# Nanobody mutations at a helical surface of a DUF4936 protein

The surface covered by the binder lay mainly on helices of the target, a DUF4936 domain-containing protein from Pseudomonadota. It extended into the adjoining loops and mixed charged with nonpolar side chains. The binder was a 121-residue nanobody (VHH).

Target sequence: MLHYYIYYRVHSDDPETEQLIRGMQVRLGCRSGQYGNLVKRRDDPLTWMEIYEHVSDSATFEQQLARAVAEFDVEMFINGSRVTECFSGELAPTAHCRA

Starting nanobody sequence: EVQLLESGGGLVQPGGSLRLSCAASGFTFTNYILSWVRQAPGKGPEWVSGISYRSGNIYYADSVKGRFTISRDNSKNTLYLQMNSLRAEDTAVYYCARYDLPGGGDVRIYRGQGTLVTVSS

In silico complex, binder last:
């Protein structure tokens, strides 16, 4: 299983930027079944991260993501470039401890 | 009923200038994100420049910074792109785009029919 963490700086932490990026994620989800998450860096609210977990077909997902990013003109709101980190492994819940 | 009509394209030599216009009808510009997007032959769409309505900020793609200027005239409901120092790689169909953000995760993007810019010696 692959997990994608895509981060960048936005020009402004405003509702129209967030609405456009979340709308892109909805469209990607409808097409691919991969509904992402969007989070903001705690100590730098201009740094945002998209998270896409449990990707099984990386080639198809990367193509669909690139298409959605281009269709929504996401680059308009990004200062710099999108940085992609892809990790392999199983995201399993940590076992609860017992006293 | 929402209509965007681009004009001002044509054939120009390298180093030349063109001014593109986008006339809007069926809506008022001041409440929307607006941009120019271009598509070169055999390539995907490329965002060029935009105006954010909430902040009023203007943004440019790195490939056009310092050469292109976006502006609008609210009294004429028209968006402009002044293109200077044109290069062969600027050859593309140029589209005016409007972005609707009605909420609930819905995003709608309207584009006109485009105007062709050809930069050739």
């Amino acid at each position: 299983m692959l997990h994608y963490y895509i981060y960048y700086r936005v020009h402004s932490d405003d509702p129209e930027t967030e609405q456009l990026i979340r709308g892109m994620q909805v469209r990607l989800g409808c097409r691919s079944g991969q509904y992402g998450n969007l989070v903001k860096r705690r100590d730098d609210p201009l740094t945002w991260m998209e998270i896409y977990e449990h990707v099984s077909d990386s080639a198809t997902f990367e193509q669909q993501l690139a298409r959605a990013v281009a269709e929504f003109d996401v680059e308009m709101f990004i200062n710099g470039s999108r940085v992609t980190e892809c990790f392999s492994g199983e995201l399993a819940p940590t076992a609860h401890c017992r006293a | 009923e929402v209509q965007l009509l681009e004009s001002g394209g044509g054939l120009v030599q390298p180093g030349g200038s063109l001014r593109l216009s986008c006339a809007a009808s069926g809506f008022t510009f001041t409440n929307y994100i607006l941009s120019w997007v271009r598509q070169a032959p055999g390539k995907g769409p490329e965002w060029v420049s935009g105006i954010s309505y909430r902040s009023g900020n203007i943004y440019y793609a790195d490939s056009v910074k310092g050469r292109f200027t976006i502006s609008r005239d609210n009294s004429k409901n028209t968006l402009y792109l002044q293109m200077n120092s044109l290069r062969a790689e600027d050859t593309a169909v140029y589209y005016c785009a409007r972005y609707d953000l009605p909420g609930g995760g819905d995003v709608r993007i309207y584009r006109g029919q485009g105007t062709l810019v050809t930069v050739s010696s």

Residues were numbered sequentially along each chain, not by an antibody convention. Nothing was measured: all structures and outcomes were computational predictions.

In the starting model, binder I33, S52, R54 and L101 gathered around target E16. Binder W47, Y99 and R111 met target D73, while binder V107 and I109 rested against target F72. Each trial mutated the best design so far, termed the current lead, and was compared with it.

## CDR3 and CDR1 around target D73

Trial 1 combined L34->V in CDR1 with Y99->V in CDR3, and the predicted result was a large loss of binding. Binder L34 had only grazed target M76, whereas Y99 had lain against target L20 and D73 and hydrogen-bonded to the latter. Valine lacks both the reach and the hydroxyl of tyrosine, but the variant could not be placed reliably and the two effects were not separated.

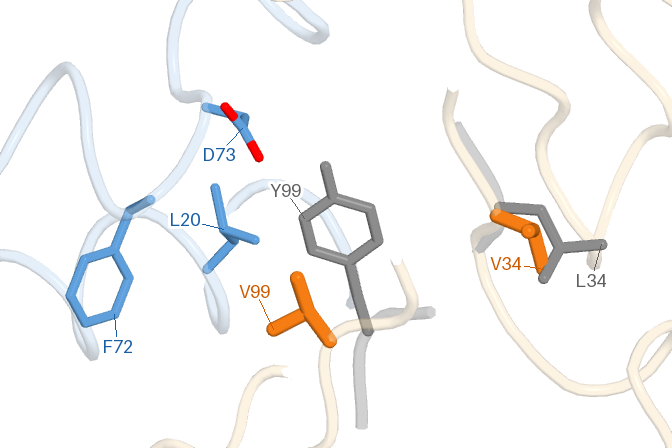
Y99->V and L34->V superimposed on the earlier pose near target L20, F72 and D73, with old side chains in gray, new ones in orange and target residues in blue. Dashes in these pictures mark polar contacts in a single prediction; a bond that most other predictions lack is treated as absent in the text.

In trial 2, modeling suggested that I33->W, Y99->R and L101->H greatly loosened binding relative to the starting design. Binder I33 had contacted target E16, M76 and F77, Y99 had bonded to target D73, and L101 had contacted target E16 and Q19. Arginine might have paired with the aspartate, and tryptophan might have crowded its site, but no dependable pose emerged to test either idea.

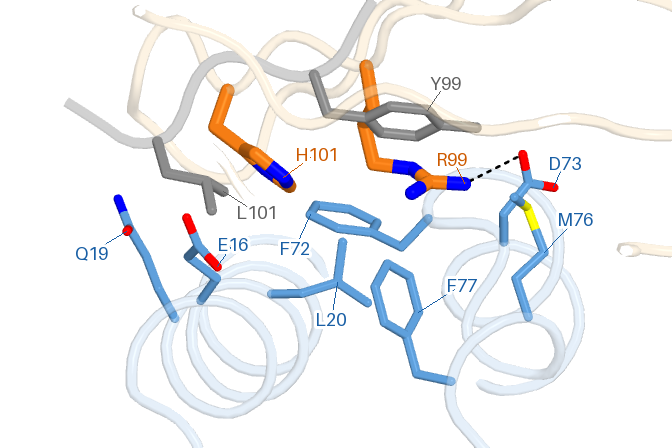
Y99->R and L101->H with target E16, Q19, L20, F72, D73, M76 and F77.

## Target D14, E16 and D73

In trial 3, the CDR2 mutation S52->R was a predicted improvement in binding. Serine had offered a hydrogen bond to target E16. Arginine formed salt bridges with target D14 and E16, hydrogen-bonded to T17 and lay against M76 and F77, while binder L101 gained contact with target L20. A long side chain with a positive tip appeared well suited to acids bordering a nonpolar patch. This variant became the current lead.

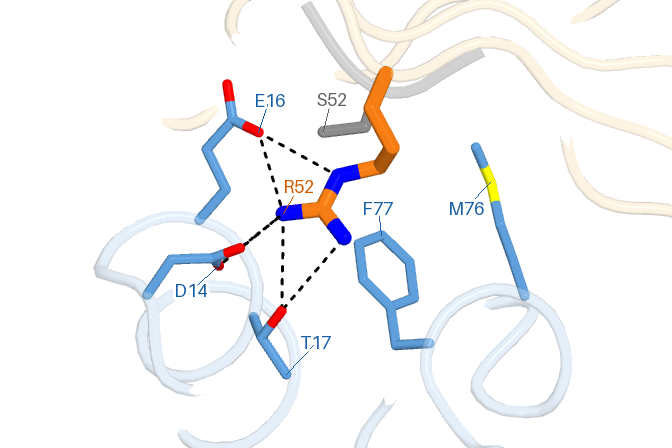
S52->R with target D14, E16, T17, M76 and F77.

In trial 4, R52->L, Y53->E and L101->S were predicted to weaken binding. Binder L52 still touched target D14, E16 and F77 but could form no salt bridges. Binder E53 scarcely reached target E16, where tyrosine had rested, and S101 gave up leucine's contacts with target E16 and L20, only brushing Q19. New hydrogen bonds from binder S55 and the R54 backbone apparently did not compensate.

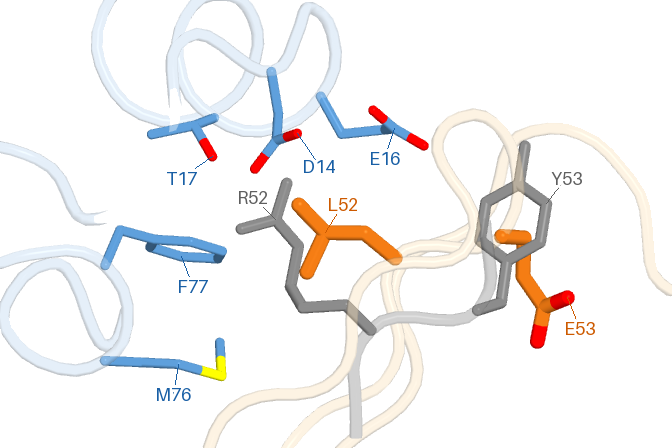
R52->L and Y53->E with target D14, E16, T17, M76 and F77.

When the binder took on Y99->L in trial 5, the computed result was a large loss of binding. Tyrosine's hydrogen bond to target D73 disappeared, and leucine found no stable contact in its place. Binder I33 also lost target F77, and V107 lost target G23. In this background, the aspartate probably needed the hydroxyl as a partner.

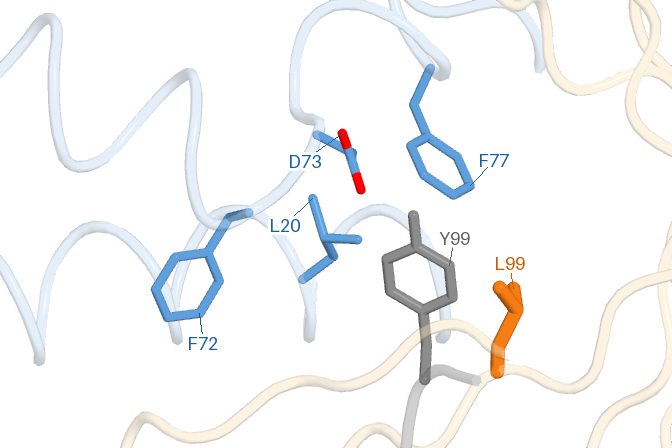
Y99->L with target L20, F72, D73 and F77.

In trial 6, the modeled complex suggested that T30->N in CDR1 and R54->K in CDR2 tightened binding. Binder position 30 made no lasting target contact before or after. Binder R54 had formed a salt bridge with target E16, which lysine hardly touched, so the contacts did not explain the gain. Both mutations joined R52 in the current lead.

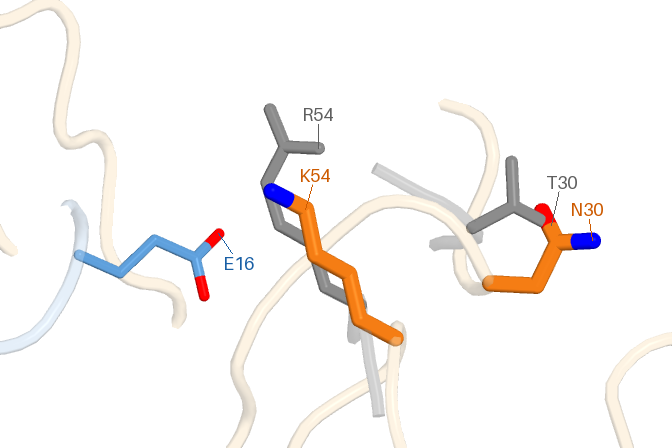
R54->K and T30->N with target E16.

## CDR2 and the CDR3 flank

In trial 7, R52->N with I109->E was a large step backward in predicted binding. No trustworthy pose was obtained. Asparagine removed the charge that had paired with target D14 and E16, and glutamate put a charge where binder I109 had met the ring of target F72. Either could have contributed.

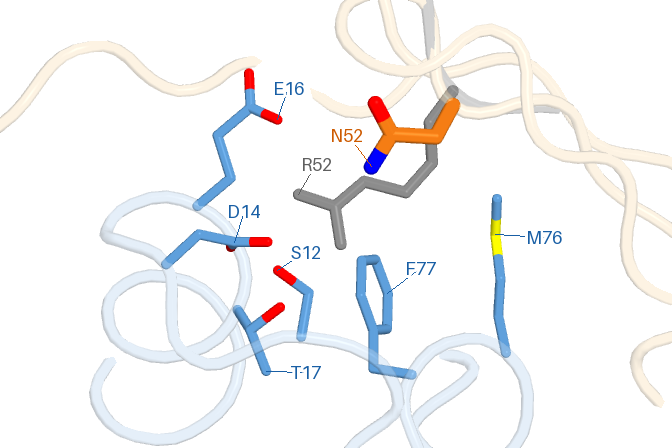
R52->N superimposed on the earlier pose near target D14, E16, T17 and F77.

In trial 8, R52->F alone was predicted to weaken binding severely. Phenylalanine contacted target D14, E16 and F77, but the salt bridges and the hydrogen bond to target T17 were gone. The binder shifted, and its W47 lost target D73. Bulk alone seemed unable to replace arginine's charge and hydrogen bonding.

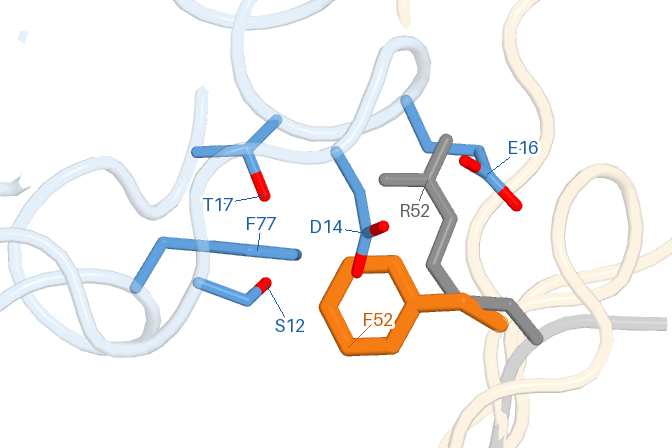
R52->F near target D14, E16, T17 and F77, with the earlier binder superimposed on the new pose.

Trial 9 introduced Y59->L in CDR2 and G105->R in CDR3, and the predicted result was a loss of binding. Binder L59 kept the contact with target H11 and added M76. Binder R105 settled against target V26, which glycine had only skimmed. The added contacts brought no net benefit and left the loss unexplained.

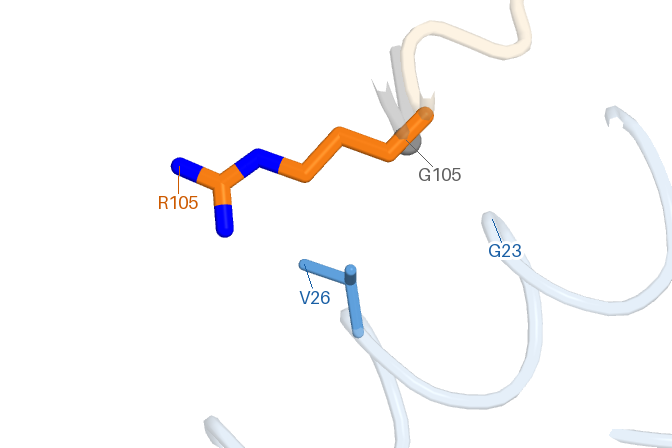
G105->R with target G23 and V26.

In trial 10, the model suggested that R52->G loosened binding. Glycine retained only a faint contact with target E16, which instead accepted hydrogen bonds from binder S55 and the backbone of Y53 and K54. These may have partly offset the missing salt bridges.

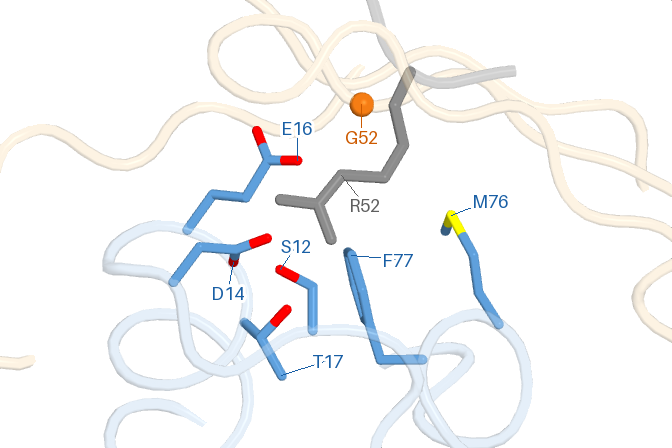
R52->G with target D14, E16, T17, M76 and F77.

In trial 11, the reversion R52->S was a large predicted setback for binding. Serine just brushed target E16 and M76, and a new backbone hydrogen bond from binder Y53 to E16 did not make up for arginine's salt bridges. The direction agreed with trial 3.

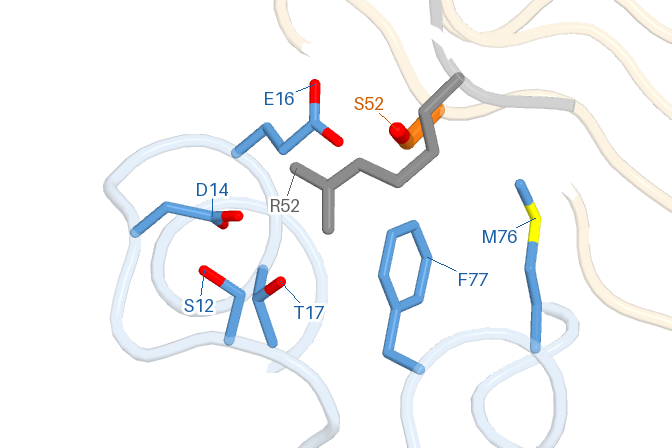
R52->S with target D14, E16, T17, M76 and F77.

In trial 12, the CDR3 mutations L101->D and G105->T were predicted to weaken binding greatly. Binder L101 had covered target E16, Q19 and L20, while G105 had lightly touched target G23 and V26. Aspartate would have removed nonpolar surface and brought a like charge toward target E16, although this remained conjecture without a reliable pose.

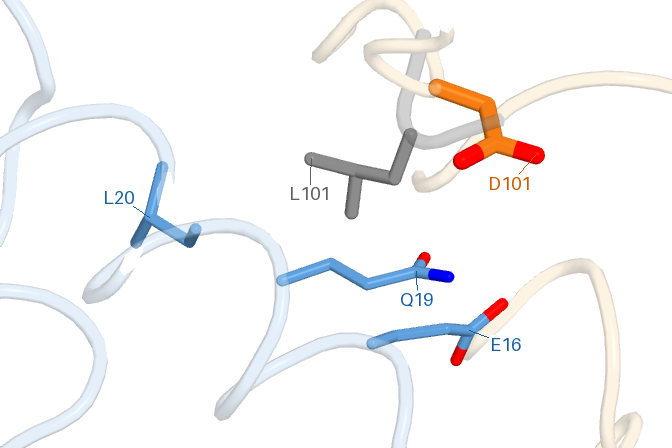
L101->D with target E16, Q19 and L20.

When the binder took on I51->E, K54->Y and I109->Q in trial 13, the computed result was a large loss of binding. Binder positions 51 and 54 stayed in marginal contact with target M76 and E16, respectively. Binder Q109 lost isoleucine's contact with target F72 and only grazed E71 and D73. That nonpolar contact was a plausible cause, though the new charge at position 51 could also have disturbed the nanobody.

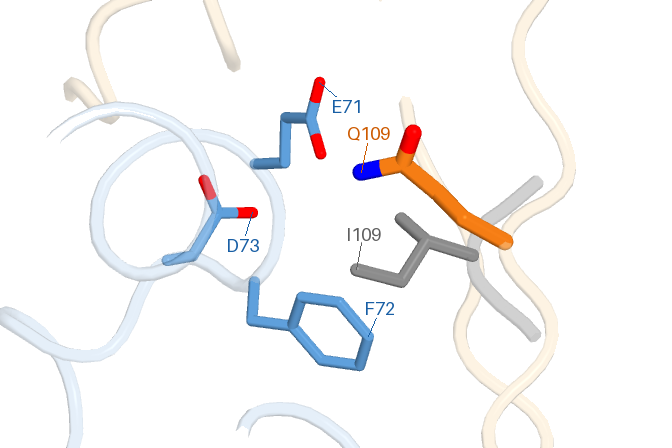
I109->Q with target E71, F72 and D73.

In trial 14, the modeled complex suggested that R52->S with K54->R loosened binding. Binder S52 hardly reached target E16, and R54 only skimmed target P15 and E16. The loss was smaller than with R52->S alone, but an arginine two positions along did not recreate the salt bridges. Placement of the charge thus seemed to matter.

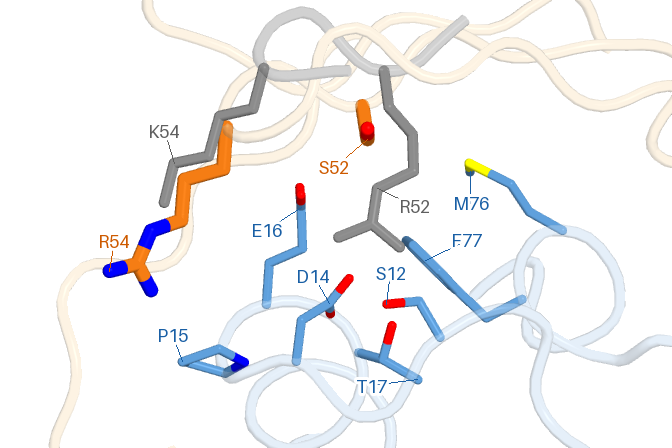
R52->S and K54->R with target D14, P15, E16, T17 and F77.

In trial 15, Y53->K was neither a gain nor a loss in predicted binding. Lysine replaced tyrosine's glancing contact with closer packing and a salt bridge to target E16. The cost of removing water from the charges may have cancelled the benefit, particularly as binder R52 already engaged this acid. The current lead was unchanged.

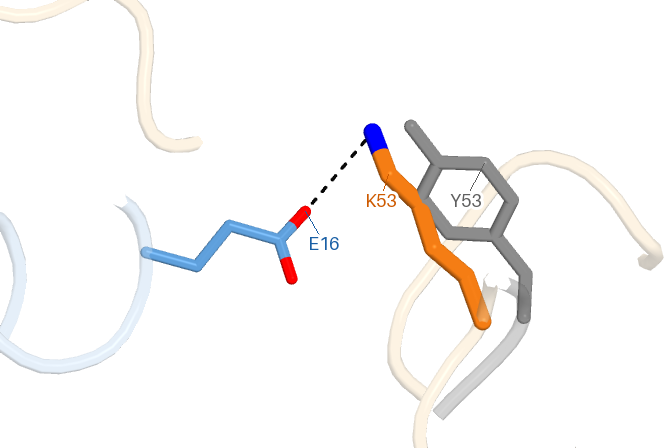
Y53->K with target E16.

In trial 16, Y59->N was predicted to weaken binding. Asparagine still contacted target H11, while binder framework residue P45 lost target A70. An aromatic ring may have suited the histidine better than a smaller side chain, a reading also consistent with trial 9.

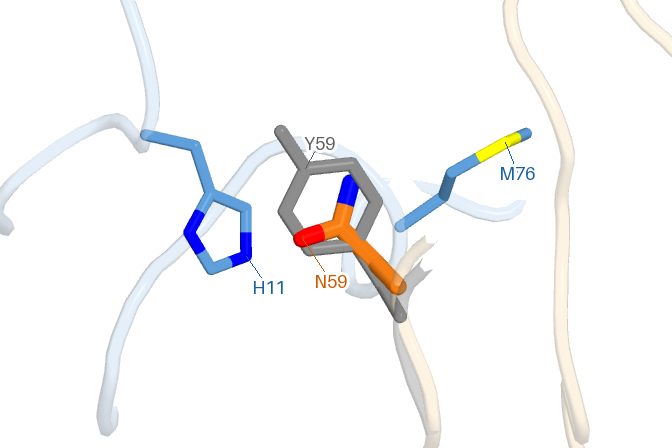
Y59->N with target H11 and M76.

## CDR2 and the base of CDR3

Trial 17 combined Y53->K, Y99->L and P102->L, and the predicted result was an improvement in binding. Binder L99 lay against target F72 and D73, and binder S35 supplied a hydrogen bond to D73 in place of tyrosine's. The backbones of binder K53 and K54 hydrogen-bonded to target E16. Binder L102 had no persistent contact, where proline had brushed target Q19, and binder P45 gained target R67.

Y99->L alone had been strongly unfavorable in an earlier lead and Y53->K alone neutral, so the gain appeared to depend on context. Removing the proline may have let CDR3 settle differently, but no variant isolated that change. All three mutations entered the current lead.

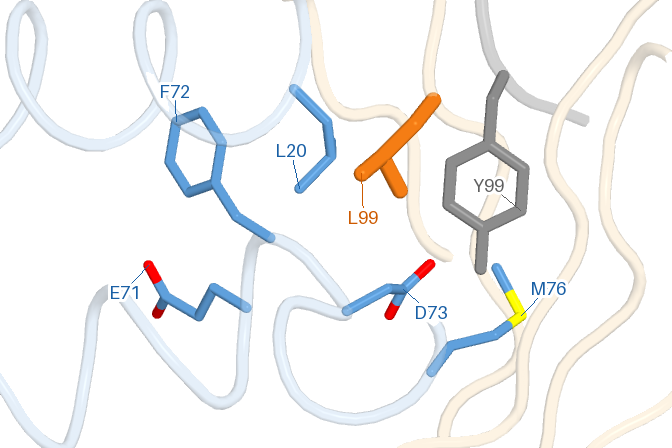
Y99->L with target L20, E71, F72, D73 and M76.

In trial 18, modeling suggested that R52->S, K53->D and L99->Y greatly loosened binding. Binder S52 lost the salt bridges to target D14 and E16, and binder D53 kept the backbone hydrogen bond but placed a negative charge beside E16. The pose shifted, with binder Y99 and R111 engaging target D73 as S35 released it. Poorer charge matching in CDR2 was a likely contributor.

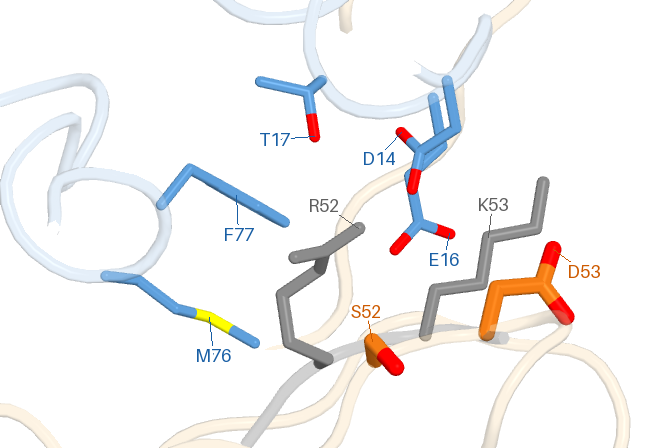
R52->S and K53->D with target D14, E16, T17, M76 and F77.

In trial 19, R52->L with L99->M was a large step backward in predicted binding. Of arginine's target partners, leucine kept only F77. Binder M99 retained target F72 and D73 and extended to L20 and M76. This broader packing apparently could not offset the lost salt bridges, though methionine's own effect was not isolated.

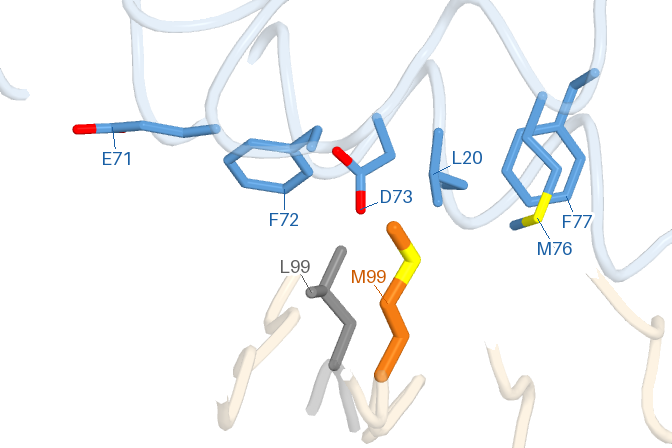
L99->M with target L20, E71, F72, D73, M76 and F77.

## The whole interface

The best design came from trial 17 and was predicted to bind far better than the starting nanobody. It carried T30->N, S52->R, Y53->K, R54->K, Y99->L and P102->L, and its interface was modeled with confidence.

Final nanobody sequence: EVQLLESGGGLVQPGGSLRLSCAASGFTFNNYILSWVRQAPGKGPEWVSGIRKKSGNIYYADSVKGRFTISRDNSKNTLYLQMNSLRAEDTAVYYCARLDLLGGGDVRIYRGQGTLVTVSS

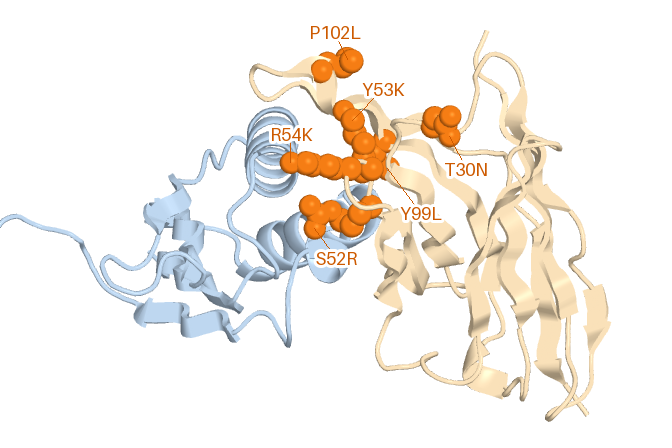
The whole final complex, with the target in pale blue, the binder in pale orange and side chains that differ from the start as orange spheres.

The predictions most clearly favored arginine at binder position 52, where it bridged target D14 and E16 while lying against M76 and F77. Every variant that replaced it fared worse, and a positive charge added at position 53 gave no gain by itself. Target D73 appeared to want a hydrogen-bond donor, supplied either by binder Y99 or by S35. Leucine at position 99 was favored only together with K53 and L102.

Around these polar anchors, the favored designs kept nonpolar side chains at binder L101, V107 and I109, facing target L20, G23 and F72. They also kept aromatic rings at binder Y59, against target H11, and at W47, against target D73, E75 and M76, although W47 and V107 were never varied. The predictions argued against shrinking Y59 and, on evidence from combined mutations only, against acidic side chains near target E16 and polar replacements at binder positions 101 and 109.